# Side-chain swaps in a minibinder against dihydrofolate reductase

The target was dihydrofolate reductase from an uncultured bacterium.

Target sequence: MIILGPVAIAKNGVIGRDNDLPWDLPEDLQHFRDVTRGKTVLMGRKTYESIVKRRGSPLPKRKNIVITSRTDYQVPEGVEIYKSIDQALASLSPEEDVYVIGGAGIFKEAVNKADIMDVTHIYKEYPGDVYFPDIDWTKWEKVSEDPREEFNFVTYKRK

Starting binder sequence: MRPFTRAEERALARALRRFRRPRRRARRALRRAGLDPAAAAPSLSTLYFMLLFDPDVPGAVADRLLERRLTYDELEAELERLERRHRGE

Structure prediction before any mutation:
């Protein structure tokens, strides 16, 4: 199963600022950790570099897949590199759940391949320089939600 | 909220040490460029990210610390206190 997210999206569409998040929402980070633990996460190079810059290493306790066209890109043991999302998906068994965790370009490419979207809709606008891509939301059905004080956790399934 | 056990404190202290190495390098780079090293201070979301994804901190321990709802300064001070108390462990 291919899951787009977890991804937090501000009211104005922002998903990032300066290789970080413009908000401080610990429940959303806890959600991301819990949903992806023991799973495969797939990300673009810039998202991978942001994670390593922030914490000093790849995400632990999960398989990290990095999409990059760079041929000489170095990663620690256990991290896998592919030149495209399709090549990465072809390497996985049909039973594996894959969480596509960004960035914006990777989301745009993955949205047509995903079965599920796991979205945190943040109620406020935030300043930022990275935006969630324009997608056709009419193709997606809300199947569950879990509203909180500052945001709503929503799961979408492809119609 | 009950106090952390000594083992829980050691796990938090080890997590802080893993976080500080890149931060120290960034601070040195800023100093060499003649810039304010405080510009390398992490955001609160980065400190949360560091704790929640640390390989040795049990998720429940990270959750308990975050549930204290400390300000940025209070959280950083608490982490520094634990790091000093458990230096070399």
């Amino acid at each position: 199963m291919i899951i787009l997210g977890p991804v937090a999206i501000a009211k104005n569409g922002v998903i990032g600022r300066d290789n970080d998040l413009p908000w401080d929402l610990p429940e959303d980070l806890q959600h991301f950790r819990d949903v992806t633990r023991g799973k495969t996460v797939l990300m673009g190079r810039k998202t991978y570099e942001s994670i390593v810059k922030r914490r000093g290493s790849p995400l632990p306790k999960r398989k990290n897949i990095v999409i990059t066209s760079r041929t000489d890109y170095q990663v620690p043991e256990g991290v896998e590199i592919y030149k495209s999302i399709d090549q990465a998906l072809a390497s996985l068994s049909p039973e594996e759940d894959v969480y596509v965790i960004g960035g914006a370009g990777i989301f745009k490419e993955a949205v047509n391949k995903a079965d599920i979207m796991d979205v945190t809709h943040i109620y406020k606008e935030y300043p930022g320089d990275v935006y969630f891509p324009d997608i056709d939301w009419t193709k997606w059905e809300k199947v569950s939600e879990d509203p909180r004080e500052e945001f709503n956790f929503v799961t979408y399934k492809r119609k | 909220m009950r106090p952390f056990t000594r083992a829980e404190e050691r796990a938090l202290a080890r997590a802080l040490r893993r976080f500080r190495r890149p931060r120290r390098r960034a601070r040195r780079a800023l100093r060499r460029a003649g810039l304010d090293p405080a510009a390398a201070a992490p955001s609160l979301s980065t400190l949360y990210f560091m704790l929640l994804f640390d390989p040795d901190v049990p998720g429940a321990v990270a959750d308990r610390l975050l549930e204290r709802r400390l300000t940025y300064d209070e959280l950083e001070a608490e982490l520094e206190r634990l790091e000093r108390r458990h230096r070399g462990e």

All structures and outcomes described here were computed, not measured, by predicting each complex and assessing its interface.

## Step 1. F49Y

The interaction made by the F49Y variant was predicted to lose strength against the baseline, here the starting design. In the binder's second helix, F49 had nestled against the target's I51, R54, R55 and L59. The tyrosine variant could not be placed reliably, so its contacts were unknown, but the added hydroxyl may have been hard to accommodate among these largely nonpolar surfaces. F49 was retained.

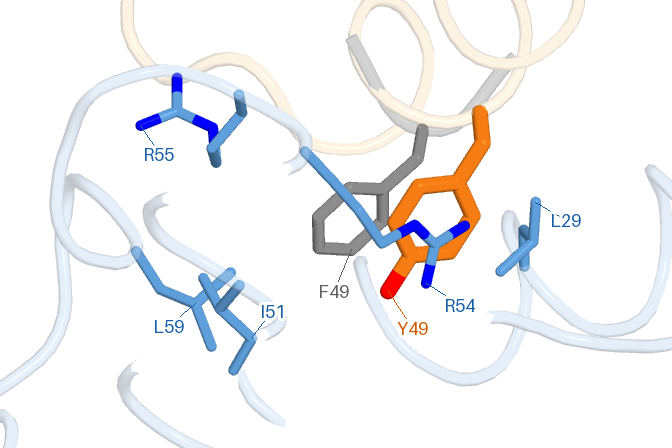
F49Y laid onto the earlier design's pose, with the old side chain in gray, the new one in orange and target residues L29, I51, R54, R55 and L59 in blue. In every panel, a dashed line is a polar contact in that particular model; the description keeps to bonds found in a majority of the models.

## Step 2. S43T and L66I

With S43T and L66I applied to the binder, predicted binding went up. In the third helix, L66 had only grazed the target's P26 and Q30, whereas I66 packed against P26, a natural partner for a branched aliphatic side chain. The loop residue S43 had hydrogen-bonded to the target's D20, which T43 hardly reached in this model. The binder's S45 also lost its hydrogen bond to D20, and T46 its packing on the target's R54. Closer contact with P26 may have outweighed these losses, although the swaps were not separated. Both entered the baseline.

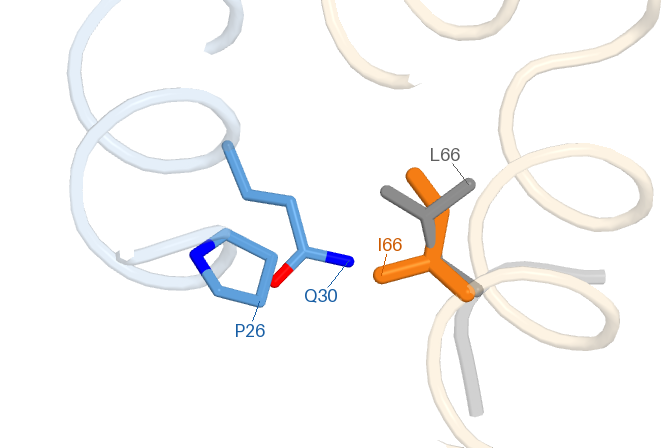
L66I beside target residues P26 and Q30.

## Step 3. Y48W and F49I

When Y48W and F49I were introduced, the complex was predicted to be much weaker. These second-helix neighbours had covered different patches of the target, Y48 lying on P26 and F49 on the surface around I51 and L59. No trustworthy pose emerged for the variant. Tryptophan may have been too bulky, or isoleucine a poor substitute for a flat ring, and both swaps were discarded.

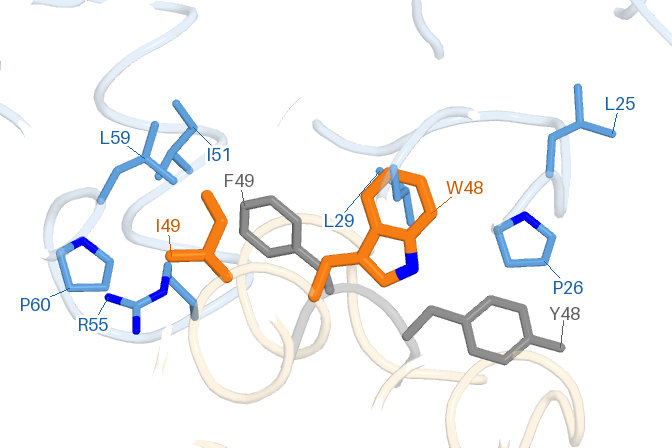
Y48W and F49I laid onto the earlier design's pose, with target residues L25, P26, L29, I51, R55, L59 and P60.

## Step 4. G59D

The G59D variant was expected to bind more strongly than the baseline. Glycine at this third-helix position had scarcely touched the target's R33. Aspartate packed against R33 and formed salt bridges with both R33 and R37, while also approaching the target's like-charged D34. Attraction to the arginines apparently exceeded that repulsion, and D59 was carried forward.

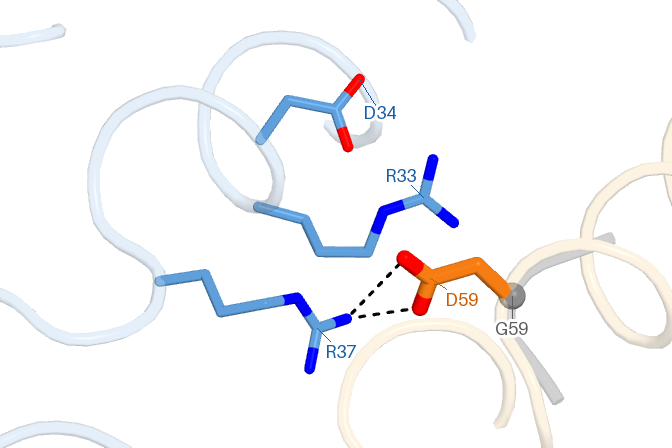
G59D with target residues R33, D34 and R37.

## Step 5. F49V and D54E

Together, F49V and D54E were predicted to weaken binding greatly. Of the target surface covered by F49, valine kept only R55, to which it also made a backbone hydrogen bond. In the loop after the second helix, D54 had brushed the target's R55 and P60, and the longer E54 formed a salt bridge with R55.

Elsewhere, the binder's P22, L44 and S45 gained contacts, while T46, L52 and F53 lost some. The new salt bridge probably could not compensate for the missing ring at position 49, though neither swap was tested alone. The baseline was unchanged.

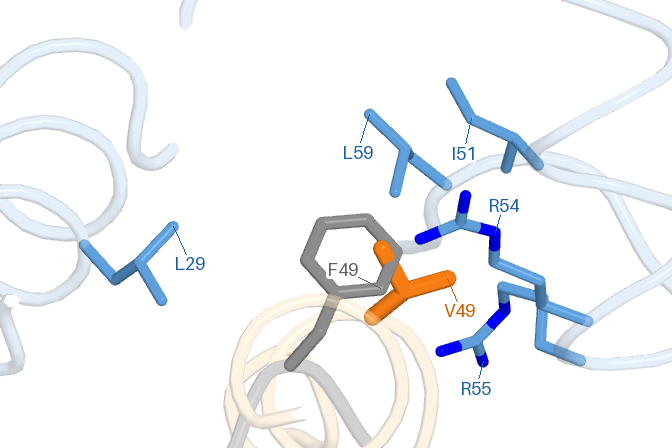
F49V with target residues L29, I51, R54, R55 and L59.

## Step 6. P22Y and L30A

In comparison to the baseline, the binder carrying P22Y and L30A showed a gain in predicted affinity. Both positions lay in the first helix. P22 had rested on the target's G56, whereas Y22 lay against K53 and R54, whose long, positively charged side chains suit an aromatic ring. The binder's M50 also came to pack on R54. Position 30 made no persistent target contact before or after, so tyrosine was the likelier contributor, although an indirect effect of alanine remained possible. Both swaps were adopted.

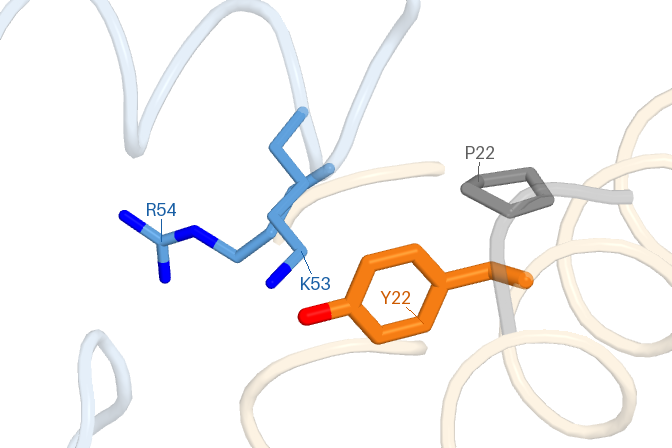
P22Y with target residues K53 and R54, the old binder laid onto the new pose.

## Step 7. Y22W and L52Y

The interaction made by the variant with Y22W and L52Y lost much of the baseline's predicted strength. Y22 had lain on the target's K53 and R54, and L52, in the second helix, on its L29, Q30 and R33. The variant's pose was too uncertain to show what replaced these contacts. Either larger side chain might have fitted poorly, and neither was kept.

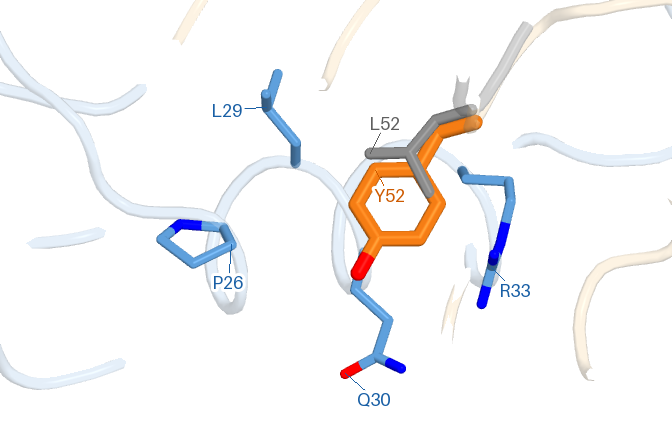
L52Y with target residues P26, L29, Q30 and R33.

## Step 8. T46R and M50Y

Applying T46R and M50Y to the second helix lowered predicted binding. T46 had hydrogen-bonded to the target's D20 and packed on R54, while R46 made only a salt bridge with D20. M50 had also packed on R54; Y50 retained this, extended to R55 and hydrogen-bonded to the R54 backbone. The binder's S45 and I66 gained packing, but T43 lost a hydrogen bond that it made to D20 in the current baseline. The long arginine may have disturbed the compact polar network there, although the contacts did not clearly explain the decline. Both swaps were rejected.

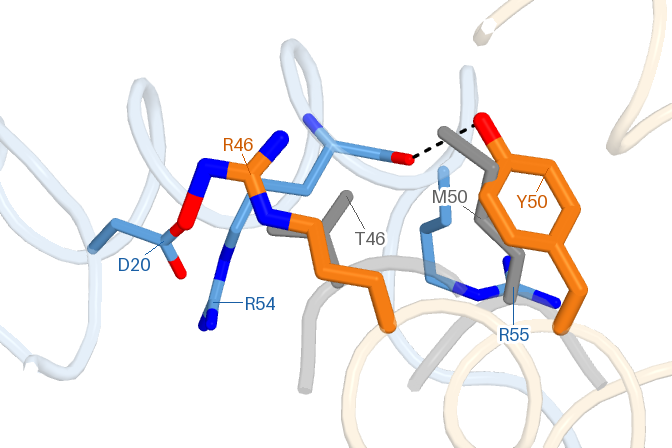
T46R and M50Y with target residues D20, R54 and R55.

## Step 9. D59Q and I66L

When D59Q and I66L were introduced, the modelled complex was far weaker. Q59 still packed on the target's R33, but replaced aspartate's salt bridges with a hydrogen bond to R37. L66, like I66, packed on the target's P26, and the binder's R69 gained a salt bridge with the target's E27. Loss of the negative charge was the most evident explanation, though the return to leucine may have contributed. The baseline stood.

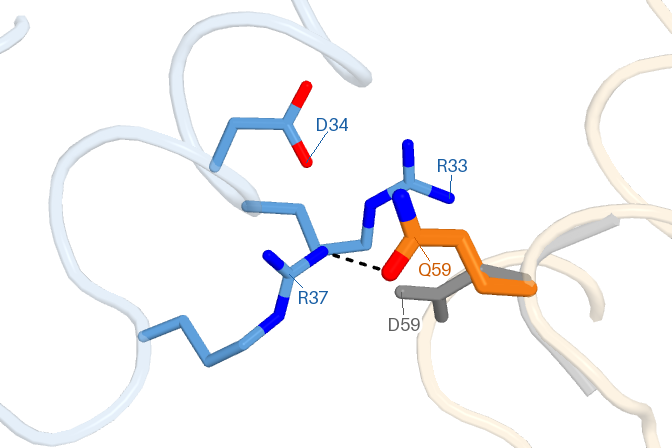
D59Q with target residues R33, D34 and R37.

## Step 10. R18Y and L52W

The variant with R18Y and L52W was expected to bind more weakly than the baseline. In the first helix, R18 had just reached the target's R55, whereas Y18 hydrogen-bonded to the backbone of K53. W52 kept leucine's contacts with the target's L29, Q30 and R33 and added P26.

The binder's T43, S45 and Y48 found new hydrogen bonds at the target's W23 and D24, but T43 lost its bond to D20 and F53 no longer packed on R55. This suggested a shift of the second helix, perhaps to accommodate tryptophan. Neither swap was retained.

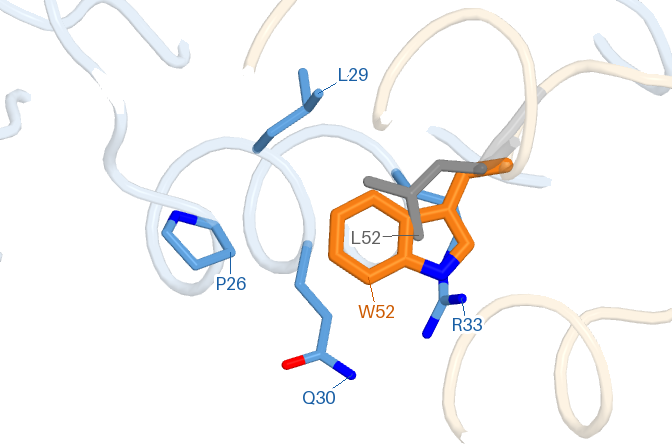
L52W with target residues P26, L29, Q30 and R33.

## Step 11. D59G

On its own, D59G was predicted to weaken binding. Glycine gave up the salt bridges to the target's R33 and R37, leaving only marginal contact with R33. This reversal of step 4 confirmed, within the models, that aspartate remained useful in the updated binder, and D59 stayed.

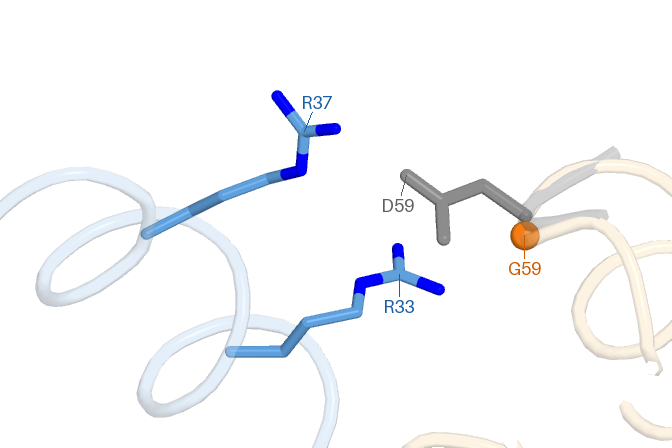
D59G with target residues R33 and R37.

## Step 12. D59G and I66R

Compared with the baseline, the binder carrying D59G and I66R showed a large loss of predicted affinity. The swaps removed the carboxylate facing the target's R33 and R37 and replaced the nonpolar side chain on its P26 with a charged one. No dependable pose was obtained. Because the decline exceeded that of D59G alone, arginine probably added a penalty of its own, and the variant was set aside.

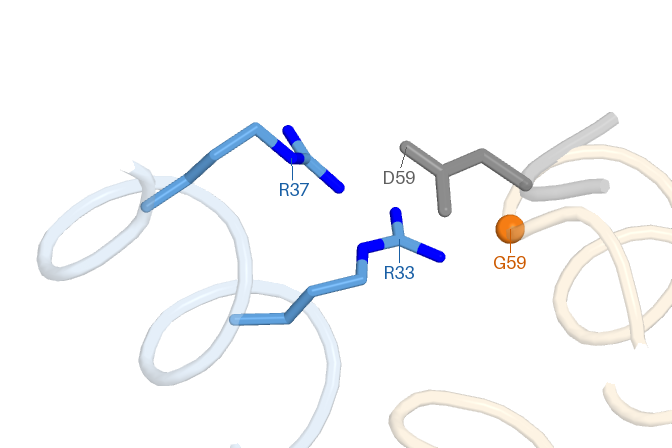
D59G laid onto the earlier design's pose, with target residues R33 and R37.

## Step 13. Y22N and D63Q

The interaction made by the variant with Y22N and D63Q fell far below the baseline in computed strength. N22 sat on the target's G56, abandoning tyrosine's contacts with K53 and R54. In the third helix, D63 had hydrogen-bonded to the target's Q30 and formed a salt bridge with R33, but Q63 merely skimmed Q30. The binder's T46, M50 and F53 also lost contacts. Either the missing ring or the missing charge could have been responsible, and both swaps were dropped.

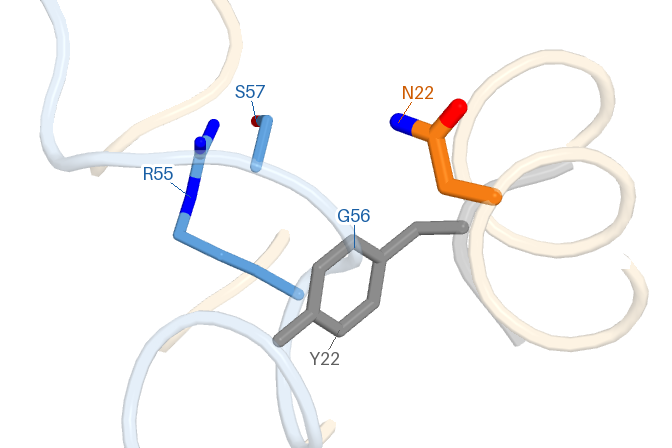
Y22N with target residues R55, G56 and S57, the old binder laid onto the new pose.

## Step 14. L70P and L82Y

With L70P and L82Y applied, predicted binding rose. Position 70 lay in a loop and position 82 in the fourth helix, and neither touched the target consistently before or after. The contacts therefore did not explain the gain, although proline might have stiffened the loop. Both swaps joined the baseline.

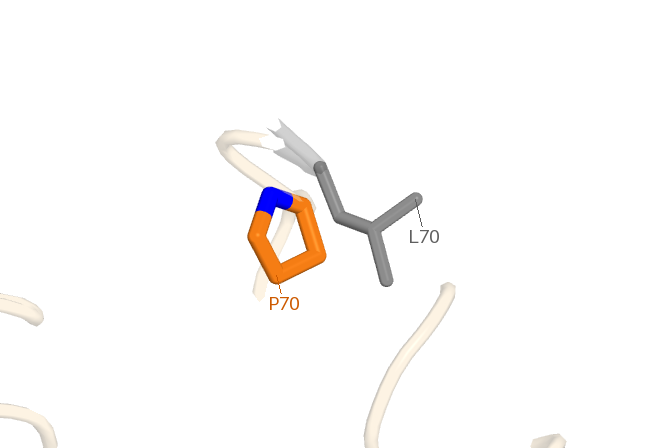
L70P, with no target residue near enough to be drawn.

## Step 15. P42I and D59E

When P42I and D59E were introduced, the predicted complex was weaker. Loop position 42 only grazed the target's D20 with either residue, but the adjacent T43 lost its backbone hydrogen bond to D20. E59 kept the salt bridge to the target's R37 and the packing on R33, yet lost the salt bridge to R33 and remained near D34. Glutamate's extra length may have misplaced the charge, or removing proline may have loosened the loop. Neither swap was adopted.

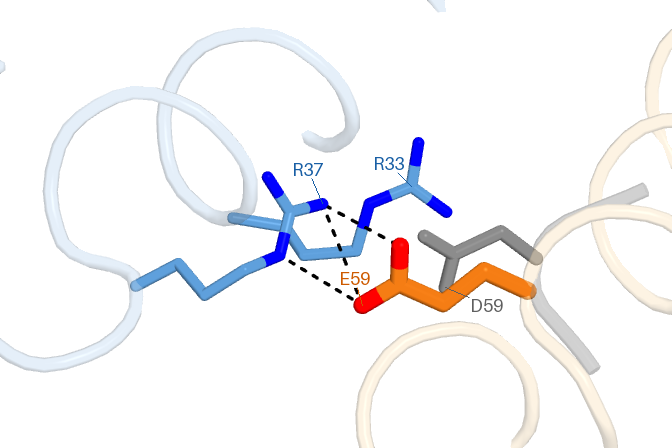
D59E with target residues R33 and R37.

## The resulting design

The best design was that of step 14, which carried P22Y, L30A, S43T, G59D, L66I, L70P and L82Y. Its interface was modelled with confidence, and its predicted binding far exceeded that of the starting design.

Final binder sequence: MRPFTRAEERALARALRRFRRYRRRARRAARRAGLDPAAAAPTLSTLYFMLLFDPDVPDAVADRLIERRPTYDELEAELERYERRHRGE

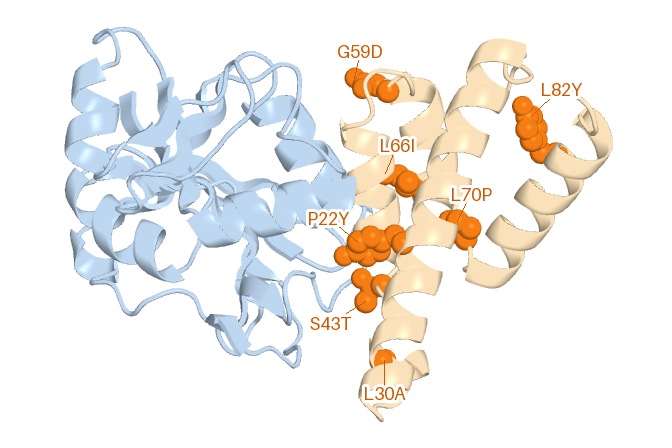
The final complex, with the target in pale blue, the binder in pale orange and side chains differing from the start as orange spheres.

## What the predictions favored

The predictions favored a nonpolar core on the binder's second helix. F49 covered the target's I51, R54, R55 and L59, and L52 its L29, Q30 and R33. F53, which was never varied, packed on the target's F32, R33, R55, L59, P60 and R62. Every variant that replaced F49 or put an aromatic ring at position 52 fared worse, although only F49Y was tested alone.

Around this core, the models favored short acidic side chains facing the target's arginines, with D59 at R33 and R37 and D63 at R33 and Q30. Aspartate at position 59 had the most direct support. The best design also placed a tyrosine at position 22 against the target's K53 and R54, a nonpolar I66 on P26, and small hydroxyl-bearing residues at 43, 45 and 46 along the target's D20 and L21.

The changes to avoid, on these predictions, were altering F49, neutralizing or lengthening D59 and putting arginine at position 66. Paired swaps also argued, less directly, against enlarging positions 46 and 52, replacing Y22 or removing the charge of D63.